# Fitting a helical minibinder to a heme-binding protein

A phenylalanine projects from a helix of the target, a heme-binding protein from Lactobacillaceae, and meets two helices of a 73-residue minibinder. Nothing here has been made or tested at the bench: structures and binding outcomes alike are computed.

Target sequence: MTKYVQNRQDITLVLASQMISYGIKQATANNVQVSISVINMSGKLKAFVQMDDAAPVSVQVAIDKATSAVLLQDDSGVFESFVNDGQPAMMTTPGVLPLRGGVPIRINNSIIGAVGVSGSTSEGDLALSRSIAIYANKLIEDNQ

Starting binder: SDEEKAKLERLIKAMSRMVKYMKQMYPDDEEGKELERQFERLKRNADEPDALKVGQSLFLAIFRRLAANFAAQ

The predicted pose of the binder on its target:
Amino acid sequence: MTKYVQNRQDITLVLASQMISYGIKQATANNVQVSISVINMSGKLKAFVQMDDAAPVSVQVAIDKATSAVLLQDDSGVFESFVNDGQPAMMTTPGVLPLRGGVPIRINNSIIGAVGVSGSTSEGDLALSRSIAIYANKLIEDNQ
Amino acid sequence: SDEEKAKLERLIKAMSRMVKYMKQMYPDDEEGKELERQFERLKRNADEPDALKVGQSLFLAIFRRLAANFAAQ
């Protein structure tokens, strides 16, 4: 039977907005200024914030990290562990930045979006992005 | 080596997720279909001495193709 339509789960604005609010609170508690992006399952920007003192470069980097997590179907930092150990040529791939700090949001075996964080240390960006993703999954689970 | 086999297994799992996403989002992409065929060949030939090197090159190609498709939207 030919399928003309299919259903896909995608992150809603409500969830993305709550992820952003939570991320701002956690960044403030950790005394860091960051940009936070939420990317939908198609790799497009769903929601975004730049904290007032987050560096201008953090804007696009947060977006690119989350986009990379969707395209990799994994944390944005796994790229380096597999292929490009110390080979900077891959850092010039346009429109993506597979650095630590992008984390997908999963339901079962499917990714519904991703979160990206930039503006602190590499480890701080990763820790915050993971914390936001865990929070998002908790909201999803509590709503069932 | 055992370390290389473990790295290849992780790499194959990562590529499997990326290929699934590529098929879902870009089902008519002929280059994507060729990359999927190369991935199936890699899985069949996972015991070959150069399998890890072939897999790393294929991972790069799949990621680059996903990025190119994304940029064209």

That residue is target Phe82. The binder's first helix touches it with Leu11 and Ala14, and the third with Gln56 and Phe59. Nearby, target Leu71, Leu72, Phe79 and Met90 extend the hydrophobic surface. Each round alters the current lead, the best design so far, and is judged against it.

## Aromatic rings at the interface

Round 1 tries F59L in the third helix. Taken alone, this variant may well bind less tightly than the current lead, the model suggests. Binder Phe59 rests against target Leu72, Phe79, Phe82 and Val83, whereas leucine reaches only Phe82. The smaller side chain probably cannot span the patch, and Phe59 stays.

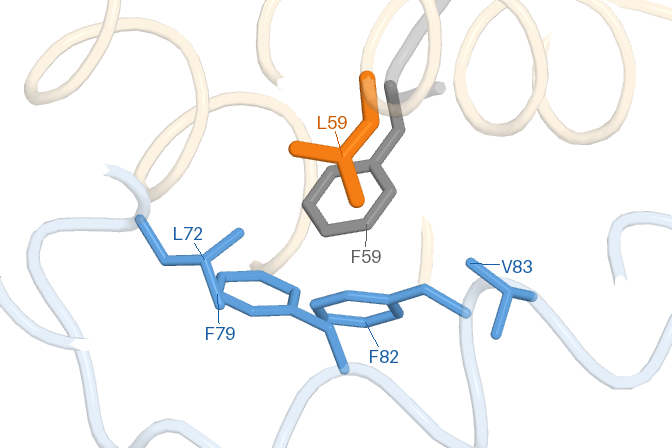
F59L, with the old side chain in gray, the new one in orange, and target Leu72, Phe79, Phe82 and Val83 in blue. Each close-up shows one of several predicted models, with close polar atoms joined by dashes; the text counts only contacts that most of the models share.

Round 2 makes Y21W in the first helix, and the variant is predicted to engage the target far less strongly. Binder Tyr21 hydrogen-bonds to the backbone of target Met41 and lies against Val70 and Gln73. With tryptophan, the binder cannot be placed reliably. Losing the hydroxyl and changing the ring's shape are plausible causes.

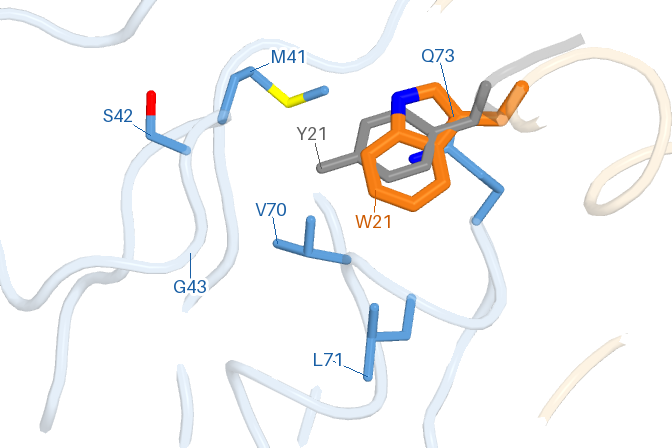
Y21W beside target Met41, Val70, Leu71 and Gln73.

## Along the third helix

Round 3 brings A68E. Per the model, binding moves upward, and Glu68 joins the current lead. Neither residue touches the target steadily, so the effect seems indirect. Binder Tyr21, Phe63 and Ala67 gain contacts with target Leu71, Pro98 and Val96, respectively, while binder Leu66 eases off target Leu71 and binder Gln73 leaves target Lys44.

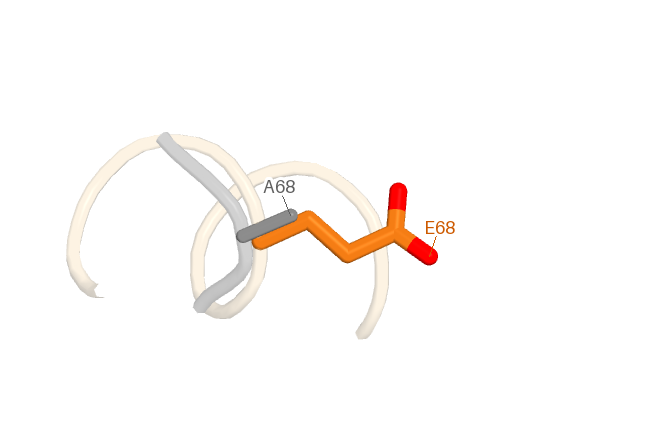
A68E, with no target residue near enough to draw.

Round 4 is V54A. The prediction in brief: a neutral change. Neither valine nor alanine has a lasting target contact here, and although binder Leu66 settles back against target Leu71, the substitution is not kept.

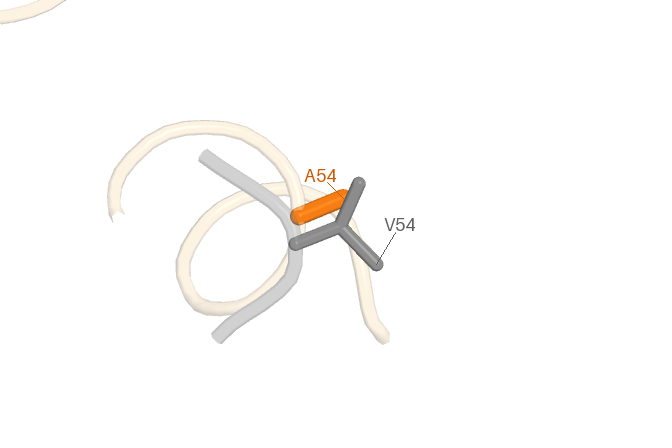
V54A, with no target residue within drawing range.

Round 5 pairs F59K with L66W. With both, the binder is expected to bind far less avidly. In the current lead, Phe59 sits against target Phe79, Phe82 and Val83, while Leu66 only grazes target Leu71. The variant yields no trustworthy complex. Burying lysine's charge could be costly, as could tryptophan's bulk, but their effects cannot be separated.

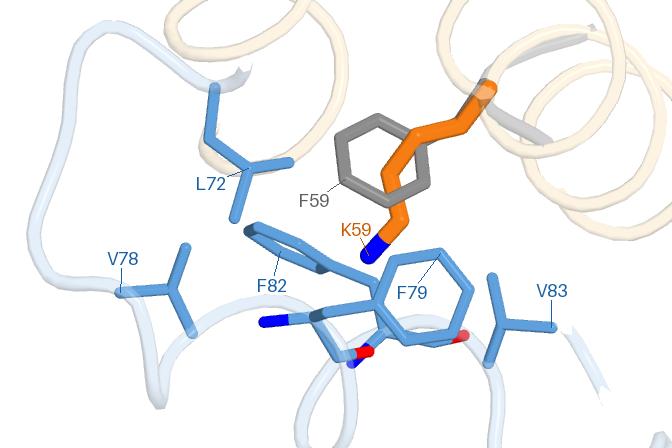
F59K, with the variant laid onto the earlier design's pose, near target Leu72, Phe79, Phe82 and Val83.

## The first helix's charged side chains

Round 6 tries R10I. On its own, it is predicted to make binding far less tight. Binder Arg10 leans on target Phe82, while isoleucine finds no steady partner. Binder Ala14 and Gln56 also lose hold of Phe82, despite new contacts elsewhere. Arginine's long, flexible chain may reach the ring where a short, branched one cannot.

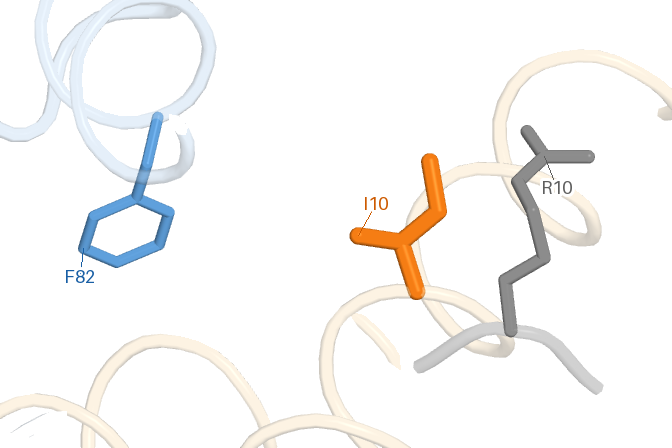
R10I next to target Phe82.

Round 7 combines K7R and A46P, and the modelled variant engages the target about as strongly as the current lead. Binder Lys7 only brushes target Ser81 and Phe82, and arginine makes no stable contact. Position 46, in a binder loop, has no steady partner either way. Binder Arg10 slips off Phe82, and neither substitution is carried forward.

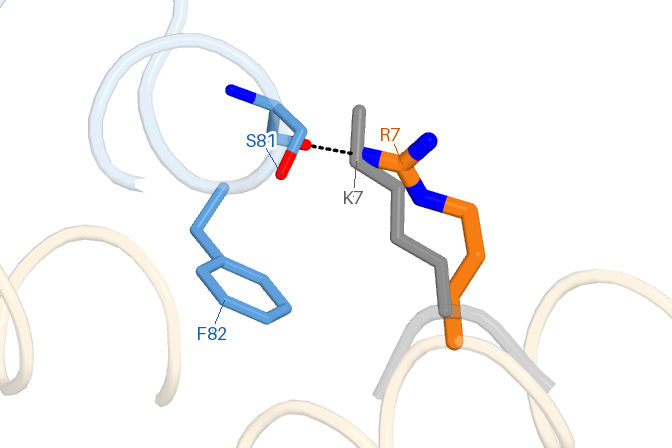
K7R near target Ser81 and Phe82.

Round 8 makes R17Q. Computed binding moves sharply downward. Binder Arg17 forms a salt bridge with target Asp74 and a hydrogen bond to the backbone of target Gln73, whereas glutamine merely rests against that Gln73. The substitution also removes a positive charge close to target Arg106, but any relief seems too small to repay the lost bonds.

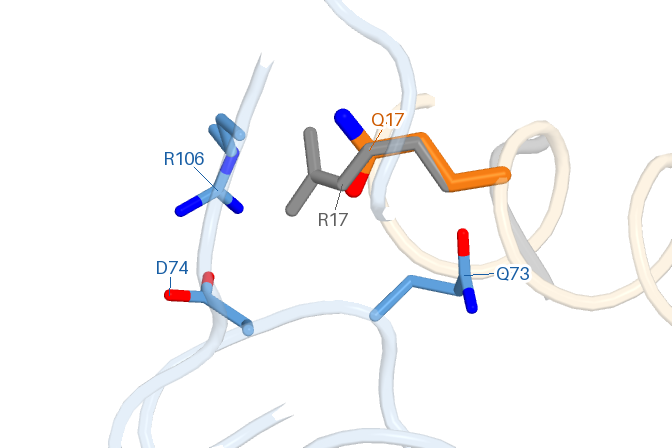
R17Q with target Gln73, Asp74 and Arg106.

## The aromatic patch and the target loop beside it

Round 9 joins Y21H and F59L. The predicted verdict: a large setback. Binder Tyr21 had bonded to target Met41 and touched Val70, Leu71 and Gln73, while binder Phe59 covered target Phe79, Phe82 and Val83. No dependable arrangement emerges with the smaller replacements. F59L was already unfavorable in round 1, so histidine's share is unknown.

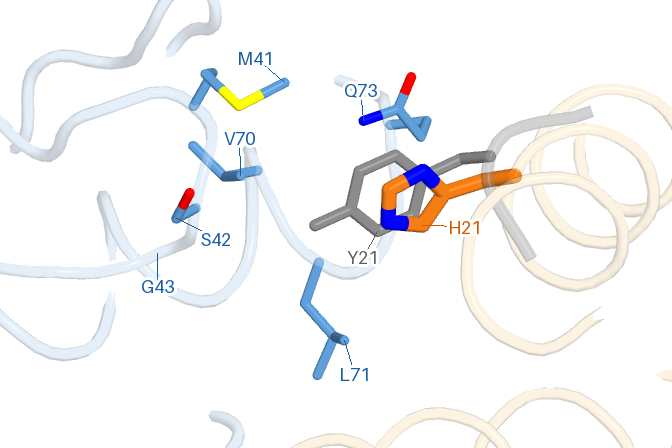
Y21H beside target Met41, Val70, Leu71 and Gln73.

Round 10 introduces L42V and F70Q. With these, the binder may well bind more avidly, by the model's estimate, and both enter the current lead. Position 42, in the binder's second helix, has no steady target contact before or after. In the third helix, Phe70 lay against target Gly43, Lys44, Thr67 and Leu71.

Binder Gln70 gives up Thr67 but keeps the rest, adding a hydrogen bond to the backbone of target Gly43 and a backbone hydrogen bond with Lys44. Binder Leu66 also regains target Leu71. An amide plausibly suits this loop better than a ring that offers it no such bonds, though the round isolates neither substitution.

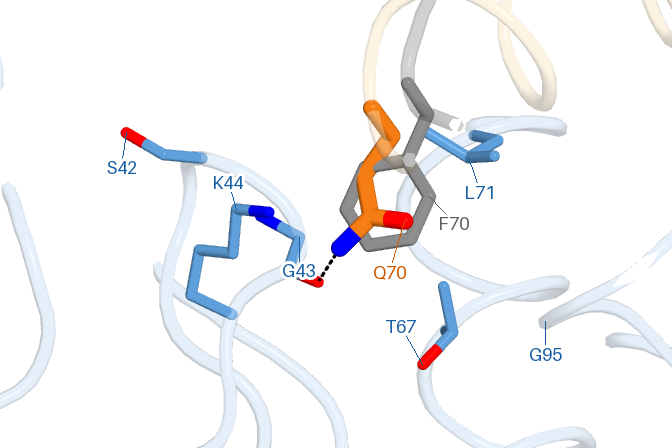
F70Q among target Ser42, Gly43, Lys44, Thr67 and Leu71.

Round 11 applies E68A and Q70F. Taken together, they are predicted to leave the binder far less tightly bound. Binder Phe70 recovers target Thr67 but forfeits the hydrogen bonds to Gly43 and Lys44, and binder Phe63 loses target Ser68 and Met90. Binder position 68 still has no steady partner. Only L42V now distinguishes this variant from the start, so it seems unable to sustain the gains alone.

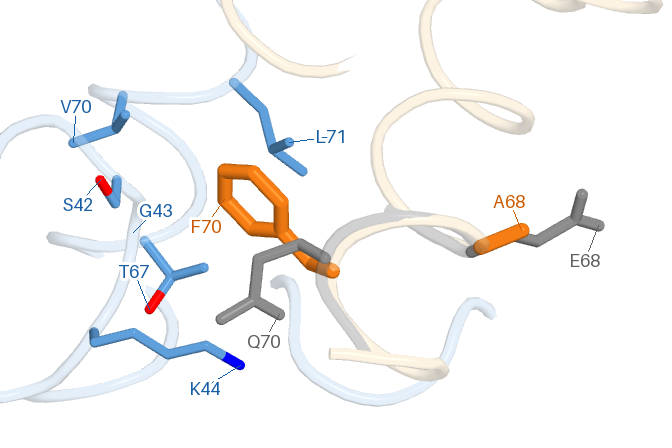
Q70F and E68A, with target Gly43, Lys44, Thr67 and Leu71.

## The middle of the interface

Round 12 tries Q56L, and the variant is computed to engage the target far less strongly. Binder Gln56, in the third helix, hydrogen-bonds to the backbone of target Phe82. Leucine's side chain cannot do that, and no convincing bound structure results. Even beside hydrophobic residues, this spot appears to need a polar group.

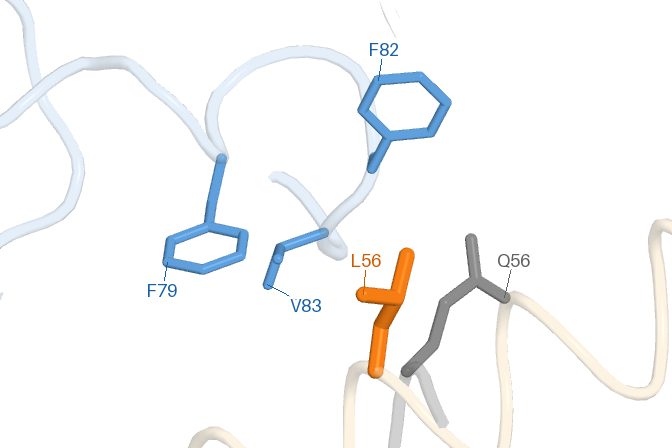
Q56L near target Phe79, Phe82 and Val83.

Round 13 makes F63M. Per the model, binding falls steeply. Binder Phe63 nestles among target Ser68, Leu71, Leu72, Phe79, Met90, Val96 and Pro98, of which methionine retains only Leu72, Met90 and Val96. Binder Gln56 loses its hydrogen bond too. A slim, flexible chain probably fills this hollow less well than a broad ring.

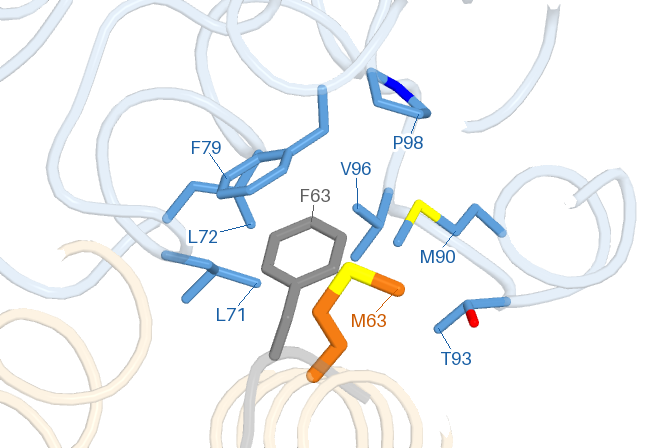
F63M amid target Leu71, Leu72, Phe79, Met90, Val96 and Pro98.

## Arginines facing target Asp74 and Phe82

Round 14 applies R17Q to the current lead, which now carries Val42 and Gln70. The computed result: a large setback. Glutamine only skims target Gln73, losing arginine's bond to that backbone and its salt bridge with target Asp74. Seeing this in both backgrounds strengthens the case that these polar links matter.

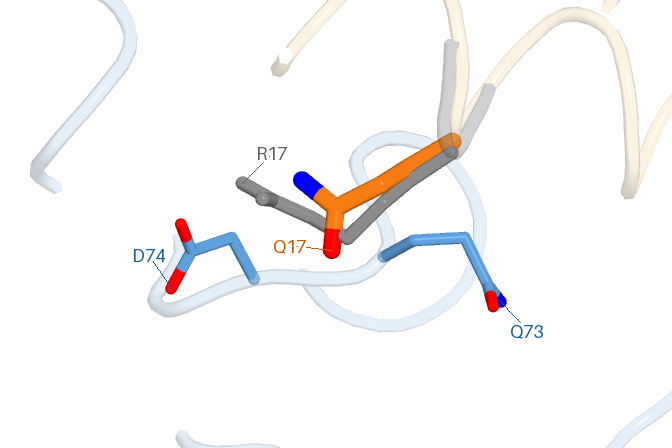
R17Q beside target Gln73 and Asp74.

Round 15 tries R10M. With it, the binder is expected to bind less avidly. Methionine preserves arginine's contact with target Phe82, although binder Phe59 loses target Val83. Touching the ring is apparently not enough. Arginine's charge may contribute, but the contacts do not show how.

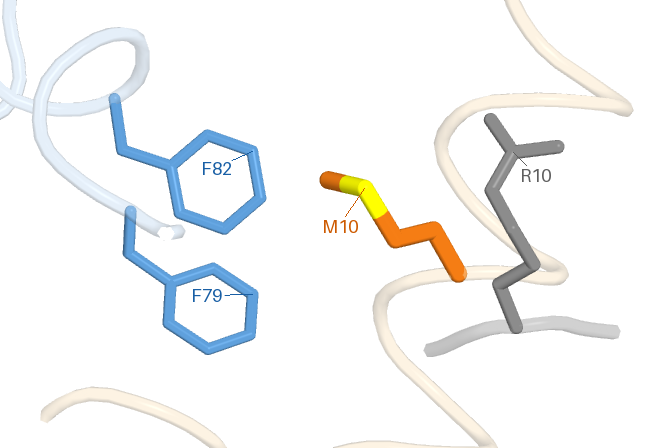
R10M with target Phe79 and Phe82.

Round 16 tries R10V. Taken alone, this variant is predicted to bind less tightly. Valine gives up target Phe82 and scarcely reaches Phe79. Binder Ala14 shifts from Phe82 to Phe79, and binder Lys7 gains a salt bridge with target Asp85. Each hydrophobic replacement trails arginine, suggesting that its length and polar tip both help. Why isoleucine fares worst is unclear.

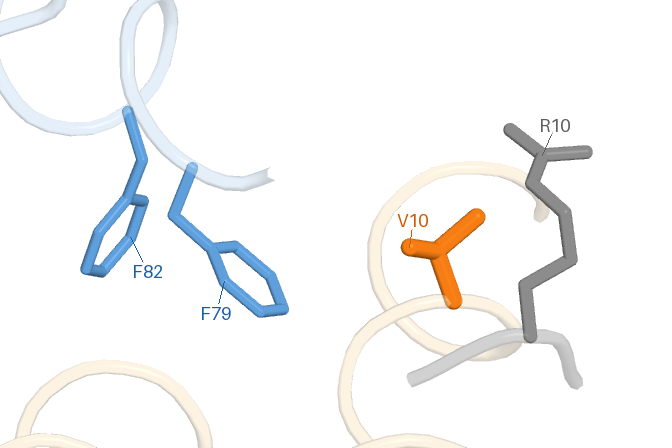
R10V with target Phe79 and Phe82.

## The hydrophobic hollow and the binder's tail

Round 17 combines F63V and Q73E, and the modelled variant engages the target far less strongly. Of the hollow that binder Phe63 occupied, valine reaches only target Leu72 and Val96. The binder's terminal Gln73 had a backbone hydrogen bond with target Lys44, while glutamate just brushes Ser42 and Lys44. An underfilled hollow would agree with round 13, but either substitution could contribute.

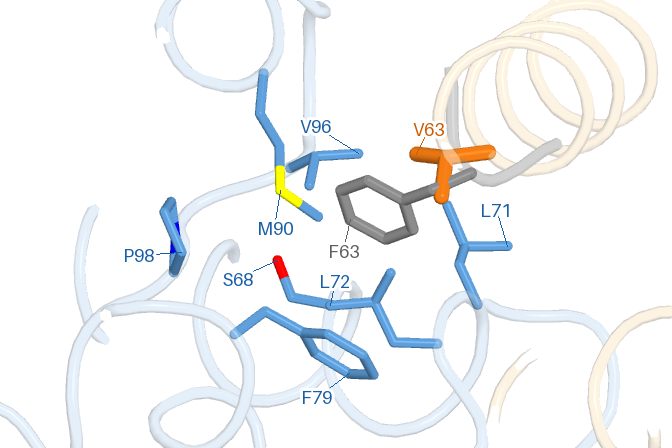
F63V amid target Ser68, Leu71, Leu72, Phe79, Met90, Val96 and Pro98.

## Between target Asp74 and Phe82

Round 18 makes A14M in the first helix. Per the model, binding moves neither clearly up nor down. Alanine touches only target Phe82, and methionine adds Asp74 and Val78. Binder Lys7 gains a hydrogen bond to the backbone of target Ser81, and binder Arg17 settles against target Gln73. The extra contacts bring no evident advantage, so alanine stays.

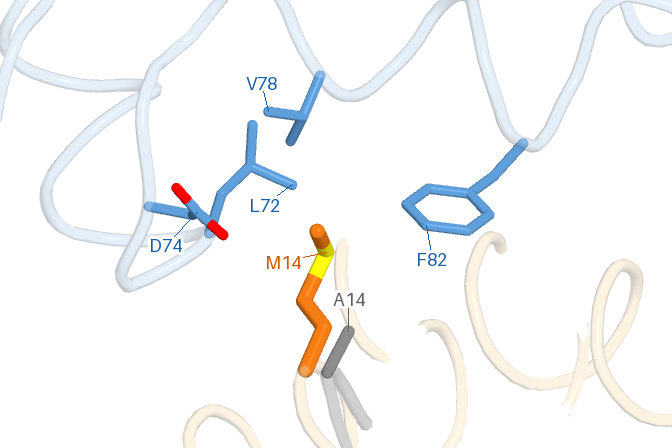
A14M near target Leu72, Asp74, Val78 and Phe82.

Round 19 makes A14L. The prediction in brief: an improvement, and it is kept. Leucine adds target Asp74 to alanine's contact with Phe82, and binder Lys7 and Arg17 make the same gains as with methionine. Contacts alone therefore do not explain its edge. Being less flexible, leucine may pay a smaller price for settling into the gap.

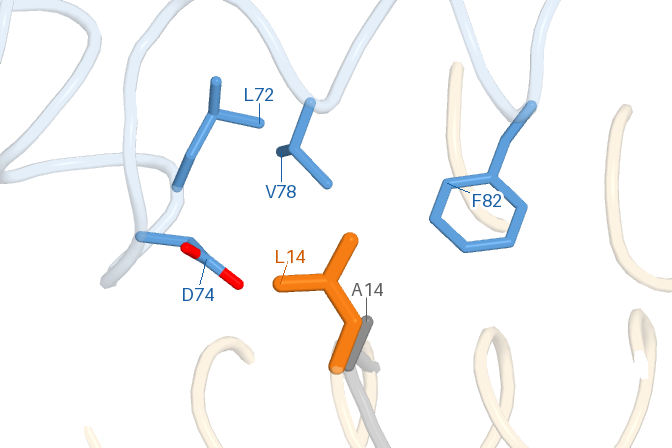
A14L near target Leu72, Asp74, Val78 and Phe82.

## The interface as a whole

The best design carries A14L, L42V, A68E and F70Q. It is predicted to bind far better than the start, with a confidently modelled interface.

Final binder: SDEEKAKLERLIKLMSRMVKYMKQMYPDDEEGKELERQFERVKRNADEPDALKVGQSLFLAIFRRLAENQAAQ

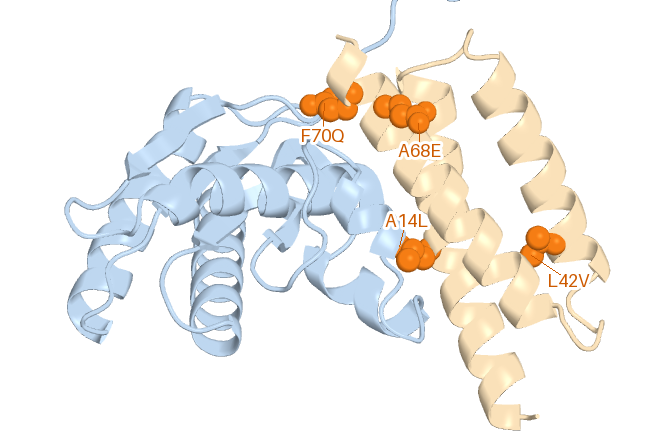
The final complex, with the target in pale blue, the binder in pale orange and side chains that differ from the start as orange spheres.

The predictions favor an aromatic center: binder Phe59 across target Phe79, Phe82 and Val83, and binder Phe63 in the hollow lined by target Leu71, Leu72, Met90 and Val96. At binder position 14, beside target Phe82, leucine does better than alanine or methionine.

Around that center, they favor polar side chains that bond to the target's backbone: binder Tyr21 to Met41, Gln56 to Phe82, and Arg17 to target Gln73, with its salt bridge to Asp74. Binder Gln70, bonding to target Gly43, fits this pattern, though it arrived together with Val42. Arginine is preferred at binder position 10, and glutamate at 68 helps without a steady contact.

The predictions argue against shrinking the central rings, swapping Tyr21 for tryptophan, trading Arg17 for glutamine, or putting hydrophobic residues in place of Arg10 or Gln56. They favor a binder that fills the hydrophobic middle and keeps its hydrogen bonds around the rim.